# A nanobody against a helical face of a Flavobacteriaceae glyoxalase

This site on a Flavobacteriaceae glyoxalase posed a problem of mixed chemistry. Aspartates, a histidine and a lysine lay beside exposed valines, leucines and an isoleucine, so a binder had to cover nonpolar surface without stranding the polar groups next to it.

Target sequence: MIENKISIRPNINNIGSLENKKPEEKFQNQTLRPIIKLQHDLLVAHFDYYLAKKKIPFLEFNDSKKNDTITNILKNDILFKTESRSFIIGHFTVDEYQIYLPMYNNINKRIMSMIKEKFLTVKRI

Starting nanobody: QVQLVESGGALVQPGGSLRLSCAASGFTVSSYIMRWYRQAPGKEREWVAGMLALSGQTSYEDSVKGRFTISRDDARNTVYLQMNSLKPEDTAVYYCNVHKSDDYWGQGTQVTVSS

In silico complex, binder last:
């Protein structure tokens, strides 16, 4: 059962030797990066739906305004931010969730940074 | 299994028009970002146009804006690139792309613009 949740995750090239790294870096590379890649399609669809629903002509914006738009959405729309983060956390095993909890603030910042990077890929689709 | 098959490439004179087609199978084109790329001999593959799935917004490389139009026919599961006012610089192999967790590509279709 736990193996199924992990087994659907893609392999990540260049995880490399992160031994002796901080626990947050280790968790990011071993757990977050595979899940972010697994959820790529859903995250992009979630952002695309948001643009459609809010009628934001995102692709007409210059690069600076595109960056500001993503930053402002993730800062100001708490529901959208929480939904986006939950697409990642919902893929944790219980054991991974217990590892995550002592690092809650730091890992949440990492998750949101990685999600922001996924939305930035929409700038030049 | 994801497959993309481009067609419609031809030899045309400068100022001419072509419409490229990308027939997709294994996924629904209206659910994913669809893109066109091109690769001229000895050059890297470059992005040409893209289309968001749900909002329908489109974006174009500066050199093709106003000349090229990406579109799709959801009933036929097909993406198009309408190319007008073709220039010799547009000569390339044109590739359809779907942006999923991994990128998927077609085999390409050759467009040659020459007098």
């Amino acid at each position: 059962m736990i193996e199924n949740k992990i087994s659907i995750r893609p392999n990540i090239n260049n995880i490399g030797s992160l031994e002796n790294k901080k626990p947050e870096e280790k968790f990011q590379n071993q757990t977050l990066r595979p899940i972010i890649k697994l959820q790529h399609d859903l995250l992009v669809a979630h952002f695309d739906y948001y643009l459609a629903k809010k009628k934001i002509p995102f692709l007409e914006f210059n690069d600076s305004k595109k960056n500001d738009t993503i930053t402002n959405i993730l800062k100001n729309d708490i529901l959208f931010k929480t939904e986006s983060r939950s697409f990642i956390i919902g893929h944790f095993t219980v054991d991974e969730y217990q590892i995550y909890l002592p690092m809650y603030n730091n890992i949440n910042k990492r998750i949101m940074s990685m999600i922001k990077e996924k939305f930035l890929t929409v700038k030049r689709i | 299994q994801v497959q993309l098959v481009e067609s419609g490439g031809a030899l045309v004179q400068p100022g001419g028009s072509l419409r490229l087609s990308c027939a997709a199978s294994g996924f629904t084109v209206s659910s994913y970002i669809m893109r066109w790329y091109r690769q001229a001999p000895g050059k890297e593959r470059e992005w040409v146009a893209g289309m968001l799935a749900l909002s329908g917004q489109t974006s174009y490389e500066d050199s093709v804006k106003g000349r090229f139009t990406i579109s799709r026919d959801d009933a036929r599961n097909t993406v198009y690139l309408q190319m007008n006012s073709l220039k010799p610089e547009d000569t390339a192999v044109y590739y359809c792309n779907v942006h999923k967790s991994d990128d998927y590509w077609g085999q390409g279709t050759q467009v040659t613009v020459s007098s």

All structures and binding effects were computed, not measured. Residues are numbered sequentially along each chain, not by an antibody scheme. In each round, a script mutated the template, meaning the best design up to then.

## The CDR1 and CDR3 contacts

Round 1 put isoleucine in place of Arg35 in CDR1 and lysine in place of Ser101 in CDR3. Arg35 had rested on target Ile125, and Ser101 had hydrogen-bonded to target Asp41 and the Lys37 backbone. By the model's reckoning, the variant was a stronger binder than the starting design, and it became the template. Ile35 still met Ile125, while Lys101 kept the backbone bond to Asp41 and lay against target Lys37, Leu38 and His40. Either a nonpolar partner for Ile125 or lysine's long carbon chain could have helped, even though binder Ser55 lost its bonds to target Asp48.

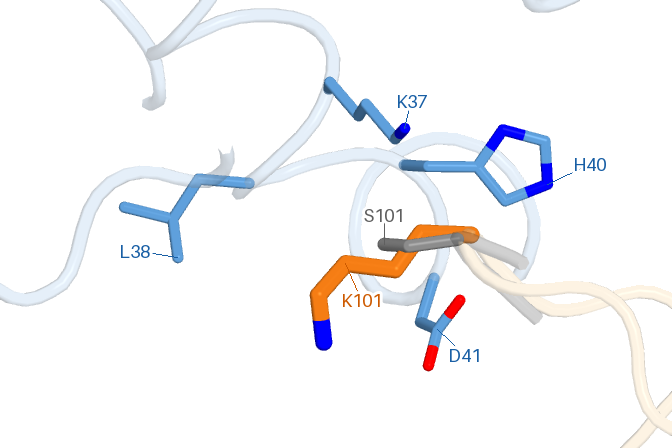
Lysine in place of Ser101, with the old side chain gray, the new one orange, and target Lys37, Leu38, His40 and Asp41 blue. Here and below, any dashes link polar atoms that lie close in one sampled model; a bond that most other predictions lack is treated as absent in the text.

Round 2 tried serine in place of Ile33 in CDR1 and aspartate in place of His99 in CDR3. Ile33 had touched target Val44, Val122 and Ile125, and His99 had met target His40, Val44 and Thr121. The prediction was that this variant would bind more strongly than the template, so both mutations were kept. Ser33 touched only Ile125, Asp99 hydrogen-bonded to His40 and touched Ile125, and binder Ser55 regained its bonds to target Asp48. A carboxylate plausibly suited the histidine, and less bulk may have let CDR2 settle.

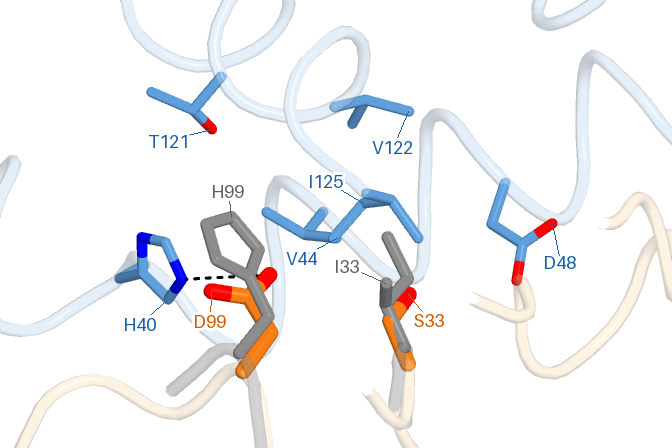
Aspartate in place of His99 and serine in place of Ile33, with target His40, Val44, Asp48, Thr121, Val122 and Ile125.

## The CDR2 loop and its neighbors

Round 3 placed lysine in place of Leu52 in CDR2 and alanine in place of Asp99. Leu52 had nestled among target Leu59, Val122 and Ile125, and Asp99 had bonded to target His40. Relative to the template, the pair seemed in the model to strongly disfavor complex formation, and it was dropped. No reliable pose emerged. A charge in a nonpolar patch and the loss of the His40 bond were both plausible causes.

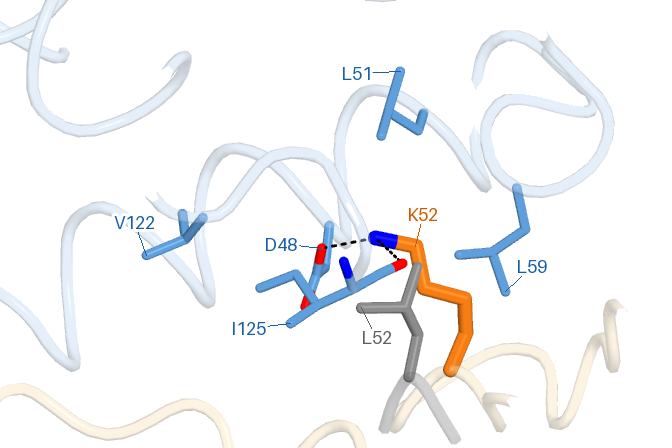
Lysine in place of Leu52, with target Asp48, Leu51, Leu59, Val122 and Ile125.

Round 4 evaluated alanine in place of Leu52 and isoleucine in place of Leu54. Leu52 had covered that same patch, while Leu54 had lain on target Asp48 and Tyr49, its backbone bonded to Asp48. The result was predicted to be a far looser binder than the template. The model could not place it with confidence. Alanine may have left the patch uncovered, or isoleucine's branch near the backbone may have strained the loop.

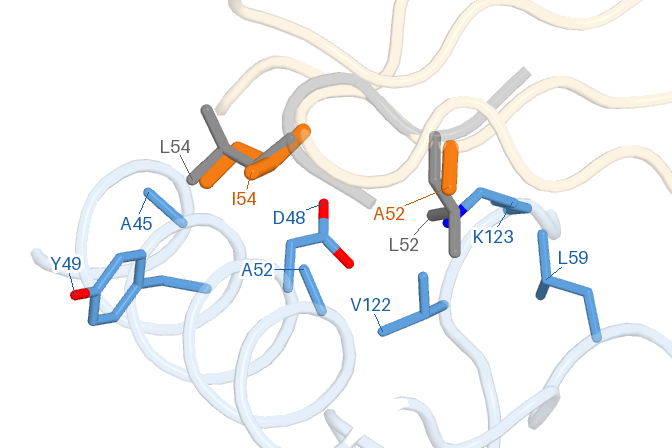
Isoleucine in place of Leu54 and alanine in place of Leu52, with target Asp48, Tyr49, Leu59 and Val122.

Round 5 put tyrosine in place of Asp99 and alanine in place of Lys101. Asp99 had contacted target His40 and Ile125, and Lys101 target Lys37, Leu38 and Asp41. By the model's reckoning, the variant was about as good a binder as the template, which was retained. Tyr99 spread over target His40, Val44, Thr121 and Ile125 and hydrogen-bonded to Thr121. Ala101 touched His40 and kept the backbone bond to Asp41. The ring's packing may have offset what was lost, suggesting that neither charge was indispensable.

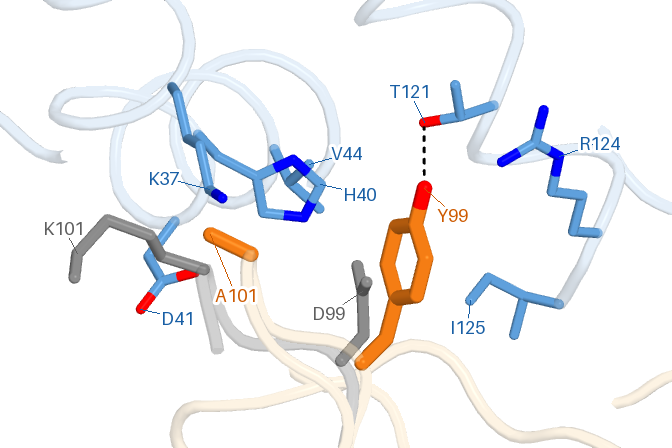
Tyrosine in place of Asp99 and alanine in place of Lys101, with target Lys37, His40, Asp41, Val44, Thr121 and Ile125.

Round 6 tried arginine in place of Ile35 and glutamate in place of Ser55. Ile35 had touched target Ile125, while Ser55 had touched target Ala52 and held Asp48 through both backbone and hydroxyl. The variant was expected to show much weaker binding than the template. It gave no dependable structure. Since the starting design had docked with Arg35, suspicion fell more on glutamate, which would set one negative charge beside another, though the two mutations were not separated.

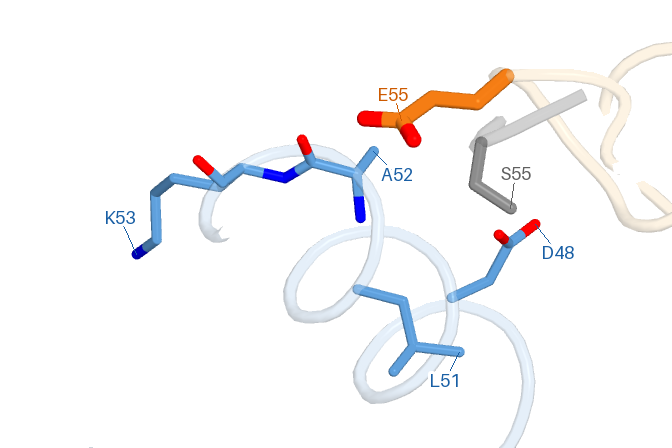
Glutamate in place of Ser55, laid onto the earlier design's pose, with target Asp48, Leu51, Ala52 and Lys53.

Round 7 introduced alanine in place of Ser33 and threonine in place of Asp99. Both old residues had touched target Ile125, and Asp99 had also bonded to target His40. Relative to the template, these mutations were computed to disfavor the complex heavily. The nanobody shifted: Ala33 met target Leu59 and bonded backbone to backbone with Ile125, while Thr99 lay on target Arg124. Binder Tyr32 left target Asp41, and binder Ile35 and Trp47 left Ile125. Losing the hold on His40 may have let the binder slide.

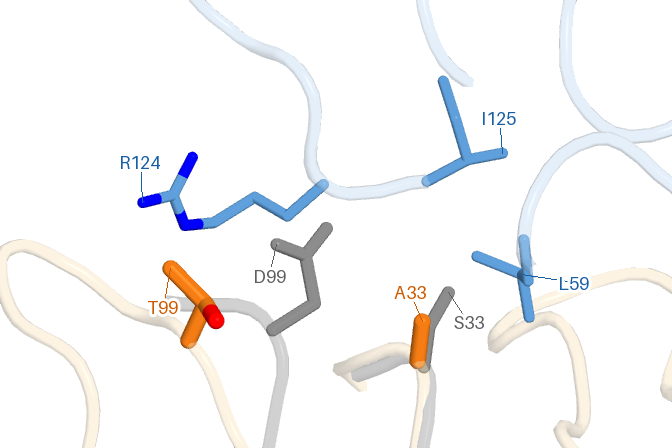
Threonine in place of Asp99 and alanine in place of Ser33, with the old binder laid onto the new pose beside target Leu59, Arg124 and Ile125.

Round 8 evaluated threonine in place of Leu54 and glycine in place of Ser55. Both old residues had hydrogen-bonded to target Asp48, and Leu54 had also leaned on target Tyr49. The modelled result was a much looser binder than the template. Its placement was too uncertain to read contacts from. Presumably it had less surface to offer Tyr49, while glycine removed a hydroxyl and made the loop more flexible.

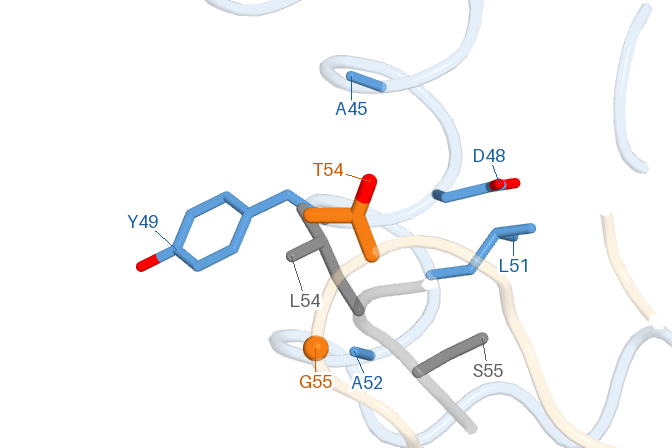
Threonine in place of Leu54 and glycine in place of Ser55, with target Ala45, Asp48, Tyr49, Leu51 and Ala52.

## Around target Ile125 and Asp48

Round 9 put proline in place of Ser33 and valine in place of Ile35, two CDR1 residues that had rested on target Ile125. By the model's reckoning, the variant bound more strongly than the template, and it took over that role. Pro33 reached target Val44 as well as Ile125, Val35 only grazed Ile125, and binder Leu52 gained contact with target Asp48. Proline's compact ring may have added nonpolar contact and stiffened the loop, although valine's share was unknown.

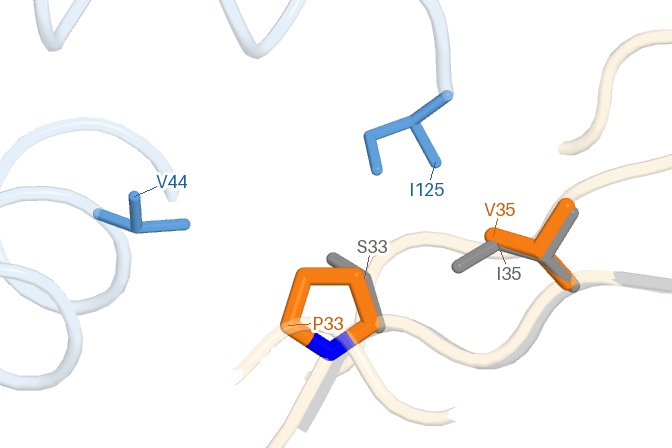
Proline in place of Ser33 and valine in place of Ile35, with target Val44 and Ile125.

Round 10 tried arginine in place of Leu54 and valine in place of Ser55. The old pair had gripped target Asp48 and touched target Tyr49 and Ala52. The prediction was for far weaker binding than the template's. No trustworthy arrangement of the complex was found. Valine could not supply serine's side-chain hydrogen bond, and an arginine near the aspartate apparently did not make up for the changes.

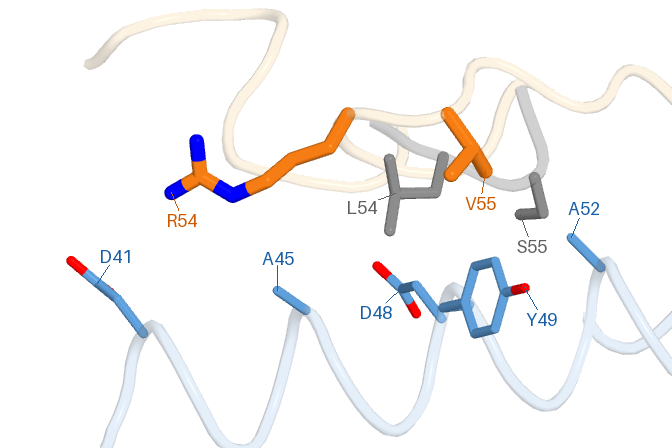
Arginine in place of Leu54 and valine in place of Ser55, with target Asp41, Ala45, Asp48, Tyr49 and Ala52.

Round 11 introduced alanine in place of Gly50 and glycine in place of Leu54, both in CDR2. Gly50 had just brushed target Ile125, and Leu54 had covered target Asp48 and Tyr49. Relative to the template, the pair seemed in the model to work strongly against complex formation. Ala50 met target Arg124, and Gly54 scarcely reached target Asp48 or Ala52. Binder Pro33 and Leu52 came off Ile125, and binder Ser59 lost a hydrogen bond to that residue's backbone. Removing leucine probably cost packing, while the added methyl may have displaced the end of the target chain.

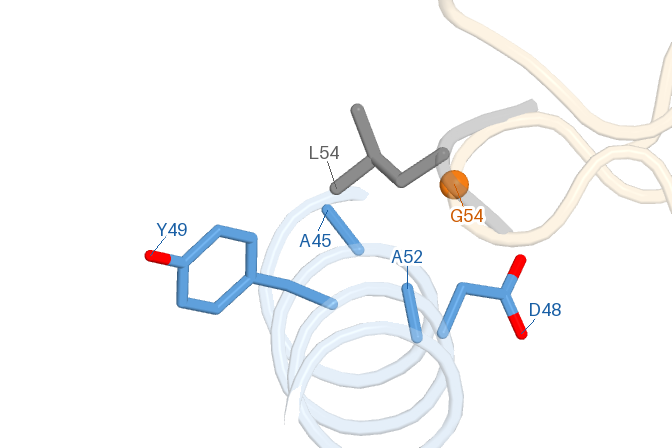
Glycine in place of Leu54, with target Ala45, Asp48, Tyr49 and Ala52.

## The target's Asp41 helix and chain end

Round 12 evaluated glutamine in place of Asp99 and histidine in place of Lys100, both in CDR3. Asp99 had bonded to target His40, and Lys100 had formed a salt bridge with target Asp41. The resulting nanobody was computed to bind far more loosely than the template. Gln99 made only glancing contact with target Lys123, His100 found no steady partner, and binder Lys101 left target Lys37. Histidine, shorter than lysine and mostly neutral, was probably a poor partner for Asp41, and glutamine did not take over the His40 bond.

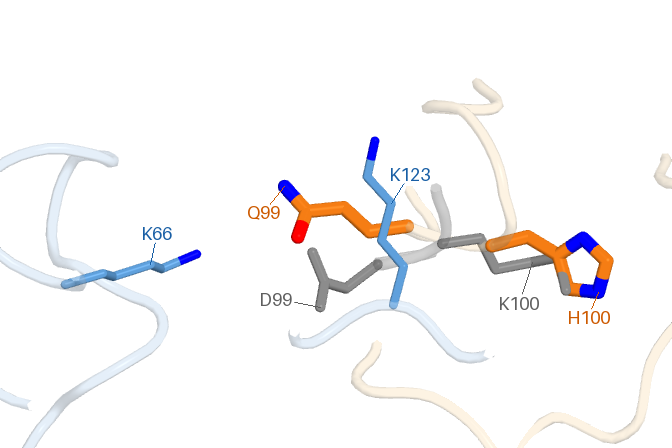
Glutamine in place of Asp99 and histidine in place of Lys100, with the old binder laid onto the new pose beside target Lys66 and Lys123.

Round 13 put isoleucine in place of Pro33 and serine in place of Thr58 in CDR2. Pro33 had sat on target Val44 and Ile125, while Thr58 had only skimmed target Leu59. By the model's reckoning, this was a much weaker binder than the template. Ile33 touched only Ile125, and Ser58 remained marginal. Binder Tyr32 lost target Asp41, and the hydrogen bonds from binder Ser59 and Asp99 disappeared. The bulkier residue at position 33 may have unseated its neighbors, consistent with round 2, though neither round isolated it.

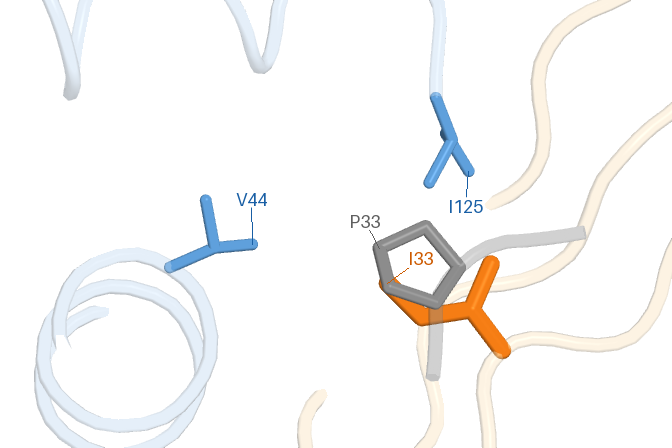
Isoleucine in place of Pro33, with target Val44 and Ile125.

Round 14 tried methionine in place of Lys100 and glycine in place of Lys101. Both lysines had engaged target Asp41, and Lys101 had also lain along target Lys37, Leu38 and His40. The variant was expected to show weaker binding than the template. Met100 still touched Asp41 but without a salt bridge, and Gly101 made only faint contacts. A new salt bridge from binder Asp102 to target Lys37 may have cushioned these losses.

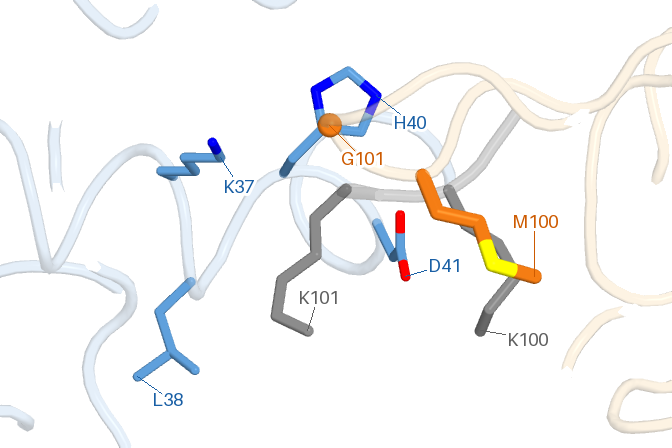
Glycine in place of Lys101 and methionine in place of Lys100, with target Lys37, Leu38, His40 and Asp41.

Round 15 introduced alanine in place of Pro33 and arginine in place of Lys100. Pro33 had touched target Val44 and Ile125, and Lys100 had paired with target Asp41. Relative to the template, the mutations were predicted to disfavor the complex sharply. With no reliable pose, contacts could not explain the result. The charge was preserved, so the loss of proline's ring or arginine's larger head may have been responsible.

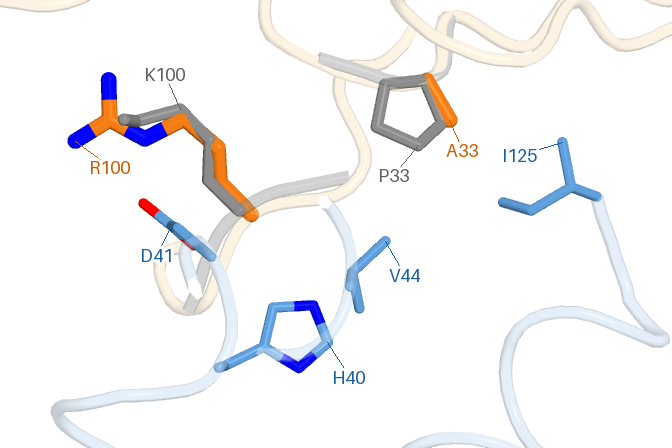
Arginine in place of Lys100 and alanine in place of Pro33, laid onto the earlier design's pose, with target His40, Asp41, Val44 and Ile125.

Round 16 evaluated leucine in place of Gly50 and glycine in place of Ser59, both in CDR2. Gly50 had grazed target Ile125, while Ser59 had touched target Leu59 and bonded to the Ile125 backbone. The modelled outcome was a looser binder than the template. Leu50 reached Leu59, which Gly59 hardly touched. Binder Pro33 and Leu52 lost Ile125, and Leu52 also lost target Val122. As in round 11, a side chain at position 50 may have crowded out Ile125.

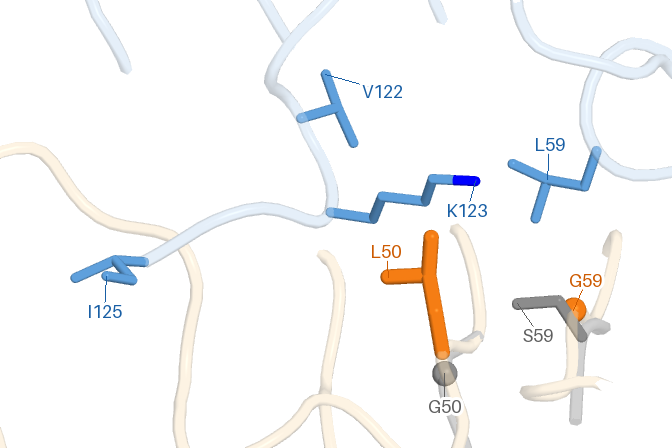
Leucine in place of Gly50 and glycine in place of Ser59, with target Leu59, Val122, Lys123 and Ile125.

## The whole interface

The best design was the template from round 9, which differed from the start by Pro33, Val35, Asp99 and Lys101. It was predicted to bind far better than the starting nanobody, with a confidently modelled interface.

Final nanobody: QVQLVESGGALVQPGGSLRLSCAASGFTVSSYPMVWYRQAPGKEREWVAGMLALSGQTSYEDSVKGRFTISRDDARNTVYLQMNSLKPEDTAVYYCNVDKKDDYWGQGTQVTVSS

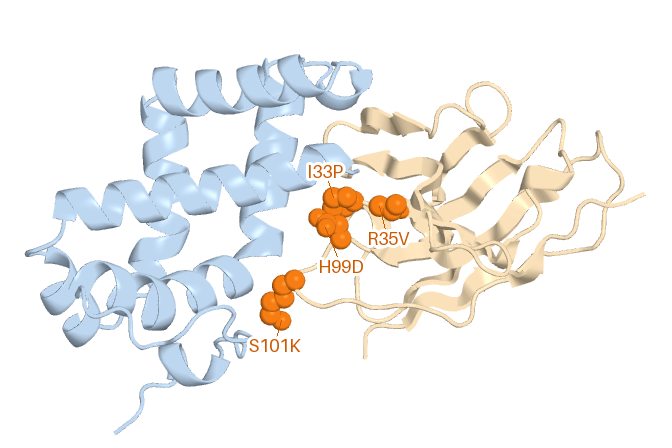
The final complex, with the target pale blue, the binder pale orange and the side chains that differ from the start as orange spheres.

Because mutations came in pairs, preferences at single positions remained inferences. The predictions favored an intact CDR2: Leu52 on the target's Leu59, Val122 and Ile125, Leu54 on target Tyr49, and the backbone of residues 53 to 55, with the Ser55 hydroxyl, around target Asp48. Binder Gln57 and Ser59 added hydrogen bonds to the target backbone. Around target Ile125, the predictions favored compact residues, with Pro33, Val35 and Gly50 alongside framework Trp47.

In CDR3, they favored a residue at 99 that engaged target His40, either aspartate or, alongside Ala101, tyrosine. They also favored lysine at 100 for target Asp41, and a residue at 101 that packed on the helix while its backbone bonded to Asp41. They argued against shrinking, charging or β-branching the CDR2 contact residues, adding bulk at 33 or 50, and giving up the contacts with target His40 and Asp41.